# Reshaping a nanobody against a helix-turn-helix regulator

The target is a helix-turn-helix transcriptional regulator from Actinomycetaceae.

Target sequence: MSFSTASGPDEAPEPYLLNAAQAAEFLSIKPGTLRTWRSQGRGPACVMISSRAVRYRVEDLKAWADALLVGGDRR

Starting nanobody: QVQLVESGGGLVQAGGSLRLSCVVSGSDFLILAQGWYRQAPGKQRELVAAINFLGSTKYVDSVKGRFTISKDNAKKTVYLQMNSLKPEDTADYFCNLKIDTGGMINVWGQGTQVTVSS

Structure prediction before any mutation:
């Protein structure tokens, strides 16, 4: 049984998961920087699929960077 | 270790233009975002424009179409081009950086005054 009522570009890239190296490349930073941010409880949201496997959604990387545009704490 | 120096403020007639500059000095940090804030007498400081390290920008509605934030990574400088200035734009303008030095901190400049006469 199949059903299709799609309108618009179904073939457009969907948000997808990047590994840490790919995410660092997207942000133009060192991979170690993402690991450090994660260990400090800061940085982009991520998905831990195991104790050693982390993934980042592109939309979360962009959202994190955009959040930096709001007014900062005085300190 | 990190210092900001604003320049480019002054007195200008309504309808005129000014370009503010903010030069960043120091090393051993990653700049995550840069911005311009302003504070008029008796008012709270407000965001005017910001740009993150990916190049995305944000502007307060009252300046959209008139002000442009940009940066020059080689010169460690952020600019605010202010066109079609109005008396309401009169304020002290402050540069702000969000940087990573092993923790994220905000650094503020001393401010540069912009006065727009009618």
């Amino acid at each position: 049984m199949s059903f299709s009522t799609a309108s618009g570009p179904d073939e457009a890239p969907e948000p997808y998961l990047l590994n840490a190296a790919q995410a660092a490349e997207f942000l133009s930073i060192k991979p170690g920087t993402l690991r450090t941010w994660r260990s400090q409880g800061r940085g982009p949201a991520c998905v831990m699929i195991s104790s050693r496997a982390v993934r980042y959604r592109v939309e979360d990387l962009k959202a994190w960077a955009d959040a930096l545009l709001v007014g900062g704490d005085r300190r | 270790q990190v210092q900001l120096v604003e320049s480019g403020g002054g007195l200008v007639q309504a309808g005129g233009s000014l370009r503010l500059s903010c030069v960043v000095s120091g090393s051993d940090f990653l700049i995550l975002a840069q911005g311009w804030y302003r504070q008029a007498p008796g008012k709270q400081r407000e965001l005017v424009a910001a740009i993150n390290f990916l190049g995305s920008t944000k502007y307060v509605d009252s300046v959209k179409g008139r002000f442009t934030i940009s940066k020059d990574n080689a010169k460690k400088t952020v600019y605010l081009q202010m066109n079609s200035l109005k008396p309401e734009d009169t304020a002290d303008y402050f540069c702000n950086l969000k940087i990573d030095t092993g923790g994220m901190i905000n650094v503020w400049g001393q401010g540069t005054q912009v006065t727009v006469s009618s």

Every structure and outcome here reflects a prediction model's view of the interface, and none comes from a laboratory measurement.

## CDR3 and CDR1 around target L68 and W37

The model suggests that M104D leaves affinity lower than in the starting nanobody, our first template (the best design so far). Binder M104, in CDR3, only grazes target R42 and L68. Aspartate might seem a good partner for the arginine, but the variant cannot be placed confidently on the target, and such faint original contacts do not explain the loss.

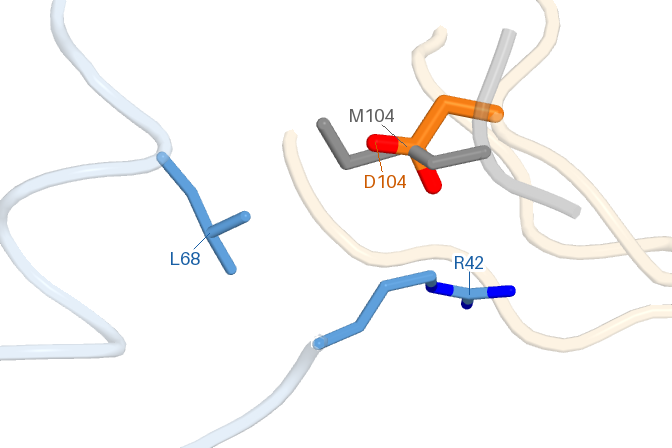
M104D beside target R42 and L68, with the old side chain in gray, the new one in orange and target residues in blue. The close-ups each come from a single predicted structure, whose polar contacts are dashed; a bond that most other predictions lack is treated as absent in the text.

The A33G variant looks like a far worse binder than the template in the prediction. Binder A33, in CDR1, rests against target L68, and with glycine no reliable pose emerges. Removing the methyl group probably costs a snug hydrophobic contact and may also loosen the backbone.

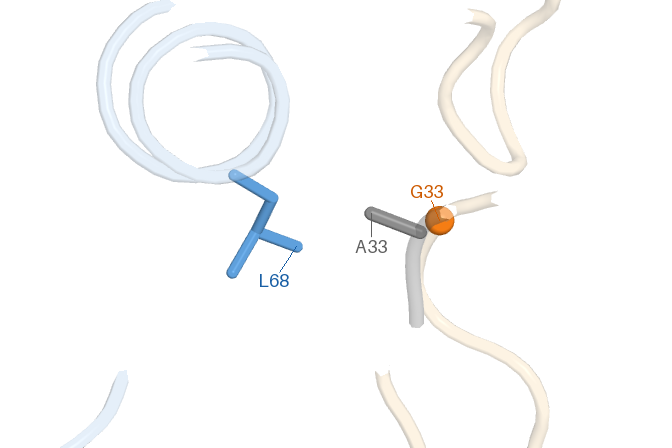
A33G beside target L68.

For the L30Y variant, binding is predicted to be weaker. Binder L30, also in CDR1, lies against the indole ring of target W37, whereas the tyrosine variant has no dependable placement. A rigid aromatic ring may fit this spot less well than leucine does.

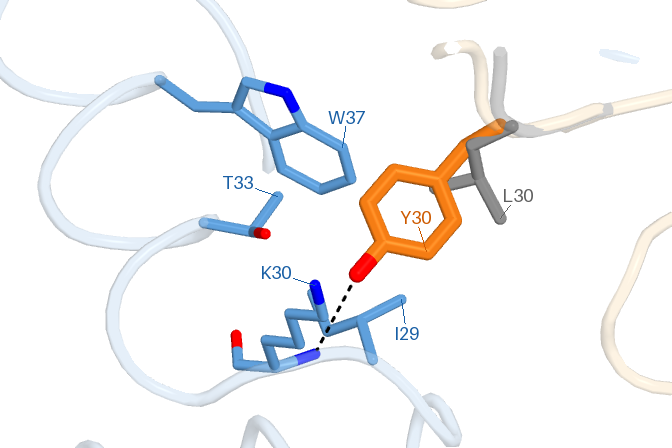
L30Y with target I29, K30, T33 and W37.

## CDR2 along the helix bearing target D66

The computed effect of N52Y on binding is strongly unfavorable. Binder N52 hydrogen-bonds to target D66 and the backbone of A65, while nestling against A65 and L69. Tyrosine leaves the pose uncertain, plausibly because it is too large to reproduce these short polar links to the helix.

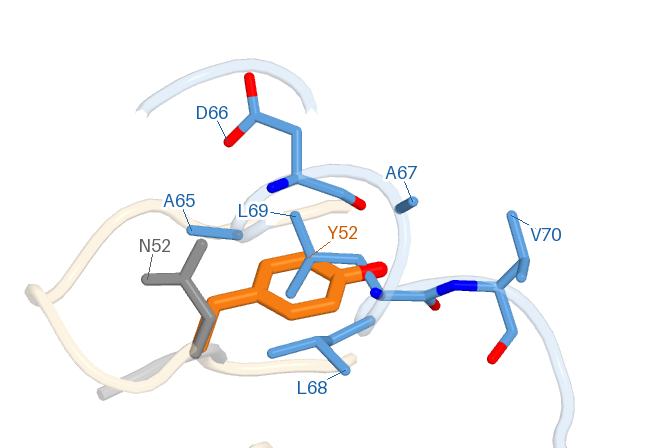
N52Y, laid onto the template's pose, with target A65 through V70.

Put simply, T57S is expected to make this binder stick about as tightly as before. Threonine and serine alike only brush target L69, so the lost methyl group seems to matter little. Binder Y37, in the framework, gains contact with target G72 without evident benefit, and the starting design remains the template.

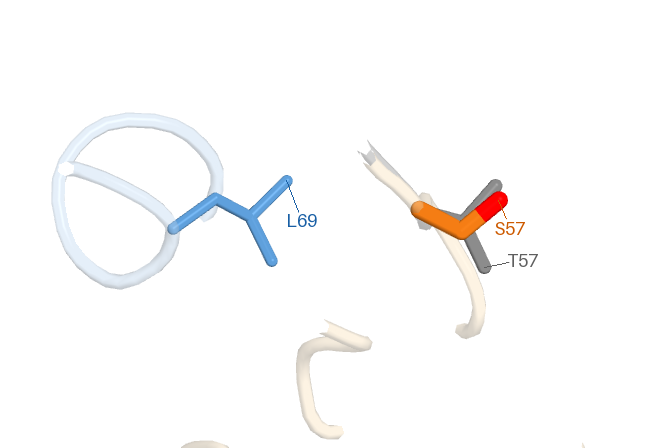
T57S near target L69.

The model suggests that S56R raises affinity for the target. Binder S56 scarcely reaches target D66 and L69, but the longer arginine lies against D66 and forms a salt bridge with it. That pairing appears to outweigh the nearby positive charge of target K62. Binder F53 also picks up contact with target A65, and S56R is carried into the template.

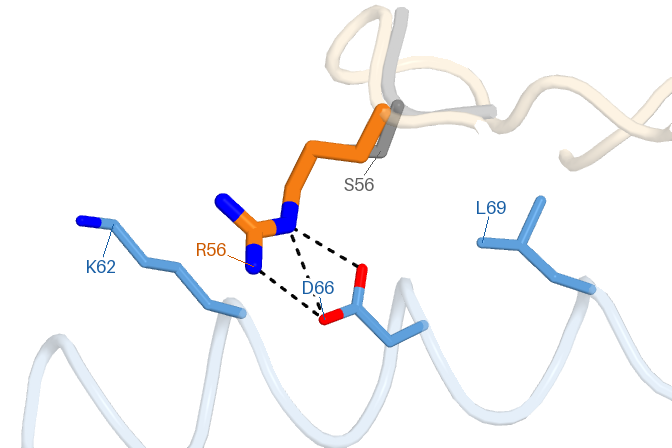
S56R with target K62, D66 and L69.

The I51A variant is modelled as a worse binder than this new template. Binder I51 makes only glancing contact with target L69, and the alanine variant yields no trustworthy pose. This position usually points into a nanobody's core, so the loss may reflect weaker support beneath CDR2.

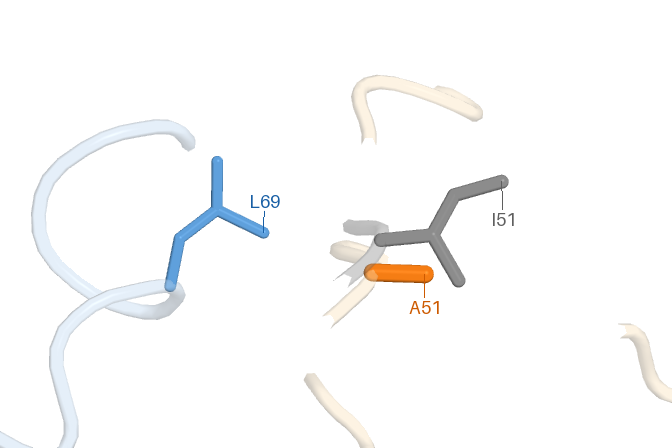
I51A near target L69.

## CDR3 and the target's C-terminal tail

For the N106Q variant, the interface is predicted to bind better. Binder N106 only skims target G72 in the current template, and glutamine holds no steady target contact. The benefit may be indirect: binder Y37 gains packing against target G72, and binder K98 gains a hydrogen bond to the backbone of target L68. N106Q joins S56R in the template.

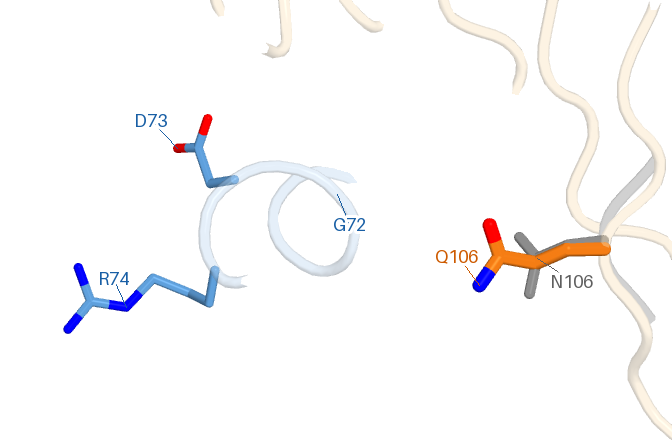
N106Q with target G72, D73 and R74.

K98N has a strongly unfavorable effect on predicted binding. Binder K98 both leans on target L68 and bonds to its backbone, whereas the shorter asparagine hardly reaches it. Binder Y37 also loses its packing and hydrogen bond at target G72. New contacts from binder M104 to target W37 and R42 apparently cannot compensate.

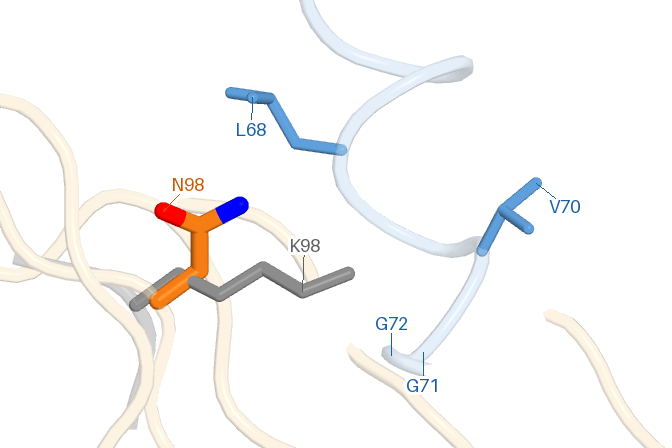
K98N with target L68, V70, G71 and G72.

## The hydrophobic face around target W37 and W64

Put simply, L32I is expected to make the binder stick far less tightly. Binder L32, in CDR1, touches both W37 and W64 of the target, and the isoleucine variant cannot be positioned reliably. The two side chains are equal in size and similarly hydrophobic, which suggests that shape matters: isoleucine branches closer to the backbone.

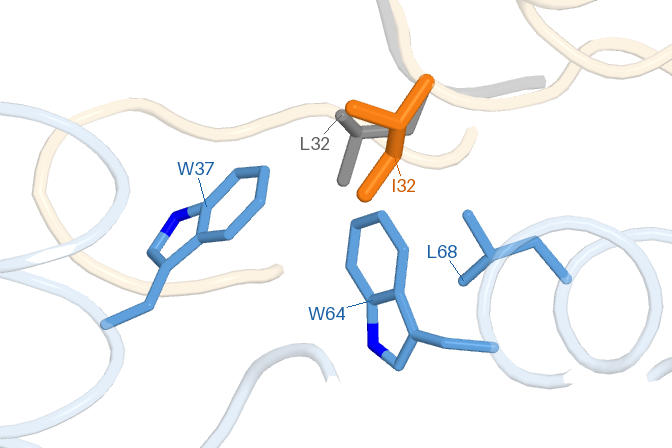
L32I with target W37, W64 and L68.

The model suggests that L32F leaves affinity far lower than the template's. An aromatic ring could in principle stack with the two target tryptophans that leucine touches, yet no convincing pose results. The larger, flatter side chain may be hard to accommodate there.

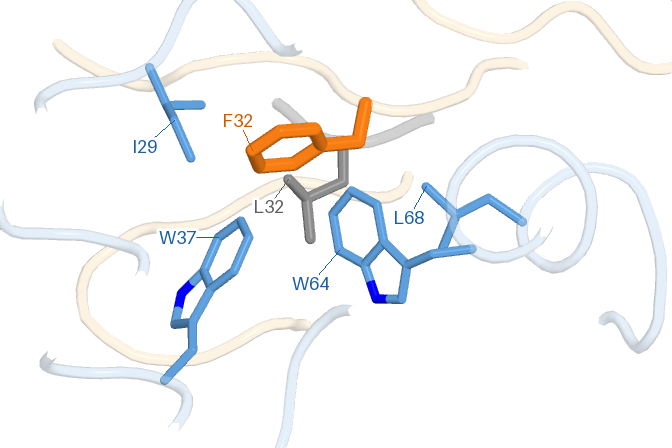
L32F with target I29, W37, W64 and L68.

In the prediction, the A33Q variant looks like a much worse binder than the template. Alanine's contact with target L68 gives way to an uncertain placement. Since glycine also fares badly, this position seems to need a small nonpolar side chain, with little room for a long polar one.

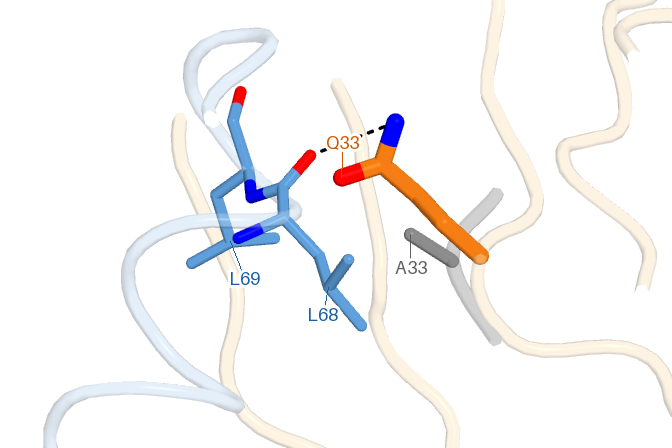
A33Q beside target L68 and L69.

For the D100N variant, computed binding is far weaker. Binder D100, in CDR3, forms a salt bridge with target R42 and a hydrogen bond with target W37, against which it also packs. Asparagine keeps the packing but loses both polar links. As the shape hardly changes, the negative charge is probably what counts.

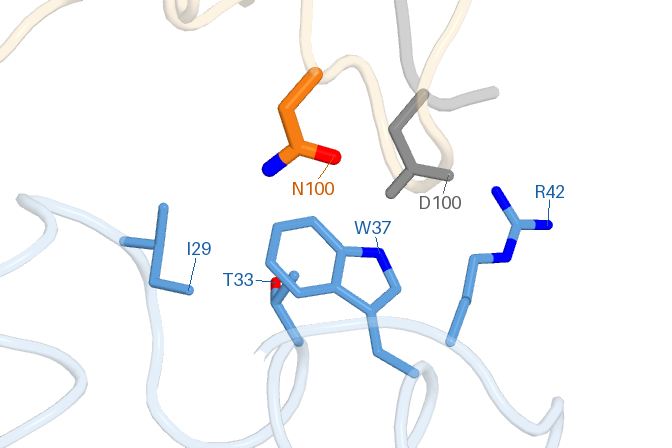
D100N with target I29, T33, W37 and R42.

The modelled effect of L30F on binding is unfavorable. In this template binder L30 contacts target I29 and W37, while phenylalanine keeps only I29. Together with L30Y, this suggests that aromatic rings sit against target W37 less well than leucine does from this position.

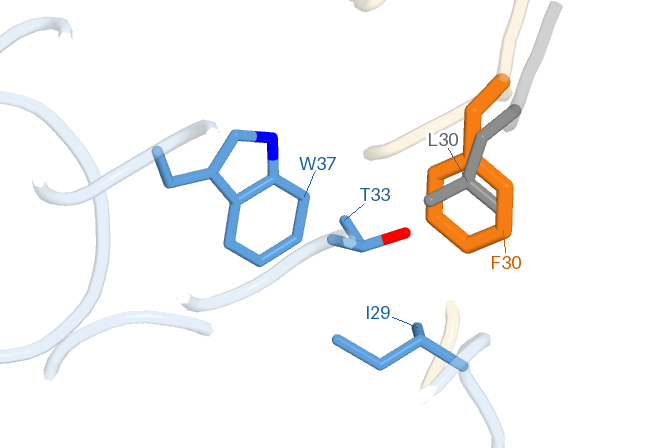
L30F with target I29, T33 and W37.

Put simply, F53L is predicted to make the binder stick far more tightly. Binder F53, in CDR2, spreads across target L27, I29, W64, A65 and L68, and leucine retains just W64 and A65. Its binder neighbor L54, however, gains contact with target F26 and K62. The smaller side chain may let the loop settle more comfortably, so a residue's own contacts can be a poor guide to its value. F53L enters the template.

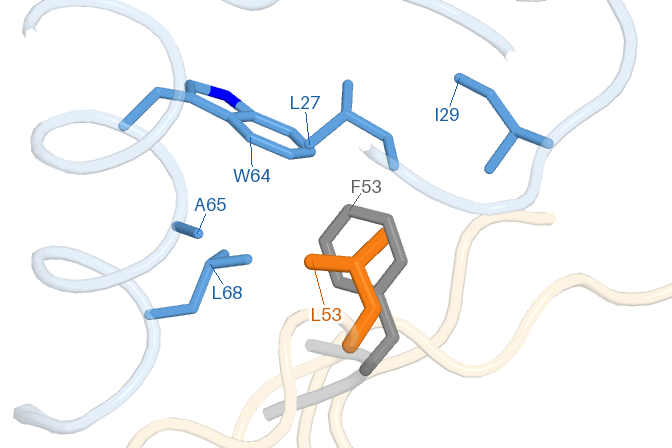
F53L with target L27, I29, W64, A65 and L68.

The model suggests that L32Y lowers affinity relative to the updated template. Here binder L32 packs only against target W37. Tyrosine keeps that contact, adds target W64 and L68, and hydrogen-bonds to target R42, but binder D100 loses its packing against W37. The ring may crowd the arrangement around D100, although the contacts alone do not settle the cause.

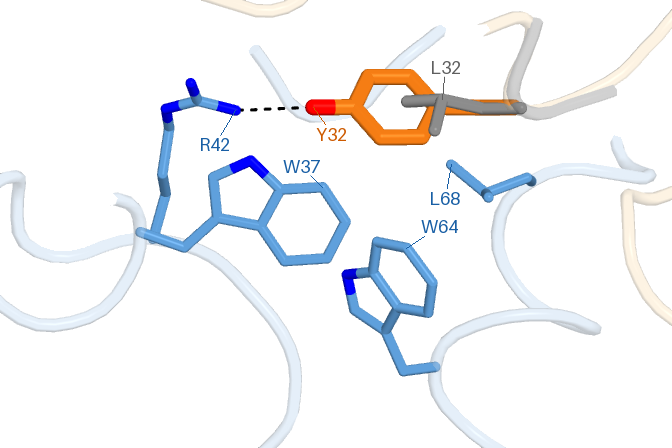
L32Y with target W37, R42, W64 and L68.

## The whole interface

The best design carries S56R+N106Q+F53L. It has a confidently modelled interface and is predicted to bind far better than the starting nanobody.

Final sequence: QVQLVESGGGLVQAGGSLRLSCVVSGSDFLILAQGWYRQAPGKQRELVAAINLLGRTKYVDSVKGRFTISKDNAKKTVYLQMNSLKPEDTADYFCNLKIDTGGMIQVWGQGTQVTVSS

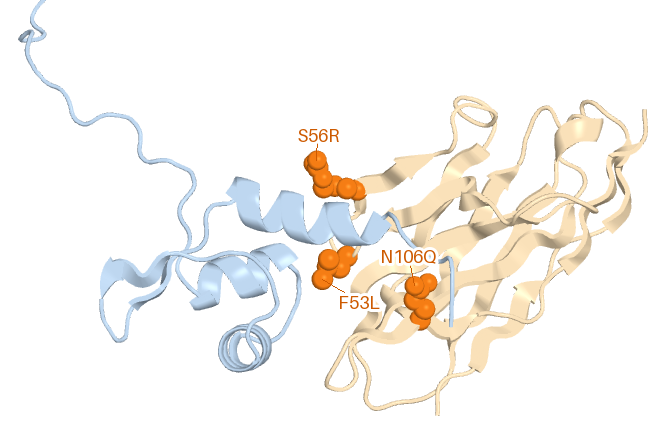
The final complex, with the target in pale blue, the binder in pale orange and the side chains of S56R+N106Q+F53L as orange spheres.

The predictions favor moderately sized aliphatic side chains on this target's hydrophobic face: leucines at binder positions 30 and 32 against target W37, leucines at 53 and 54 around target A65, and alanine at 33 against target L68.

Around that patch they favor well-matched polar partners. Binder D100 pairs with target R42 and W37, binder N52 and R56 engage target D66, and binder K98 reaches the backbone of target L68 and V70. Glutamine at binder position 106 is preferred too, apparently through indirect effects.

The predictions argue against the aromatic rings tried at binder positions 30, 32, 52 and 53, isoleucine at 32, glycine or glutamine at 33, a shorter side chain at 98 and loss of the charge at 100. They also favor keeping binder I51 and M104, since a residue that hardly meets the target can still be costly to replace.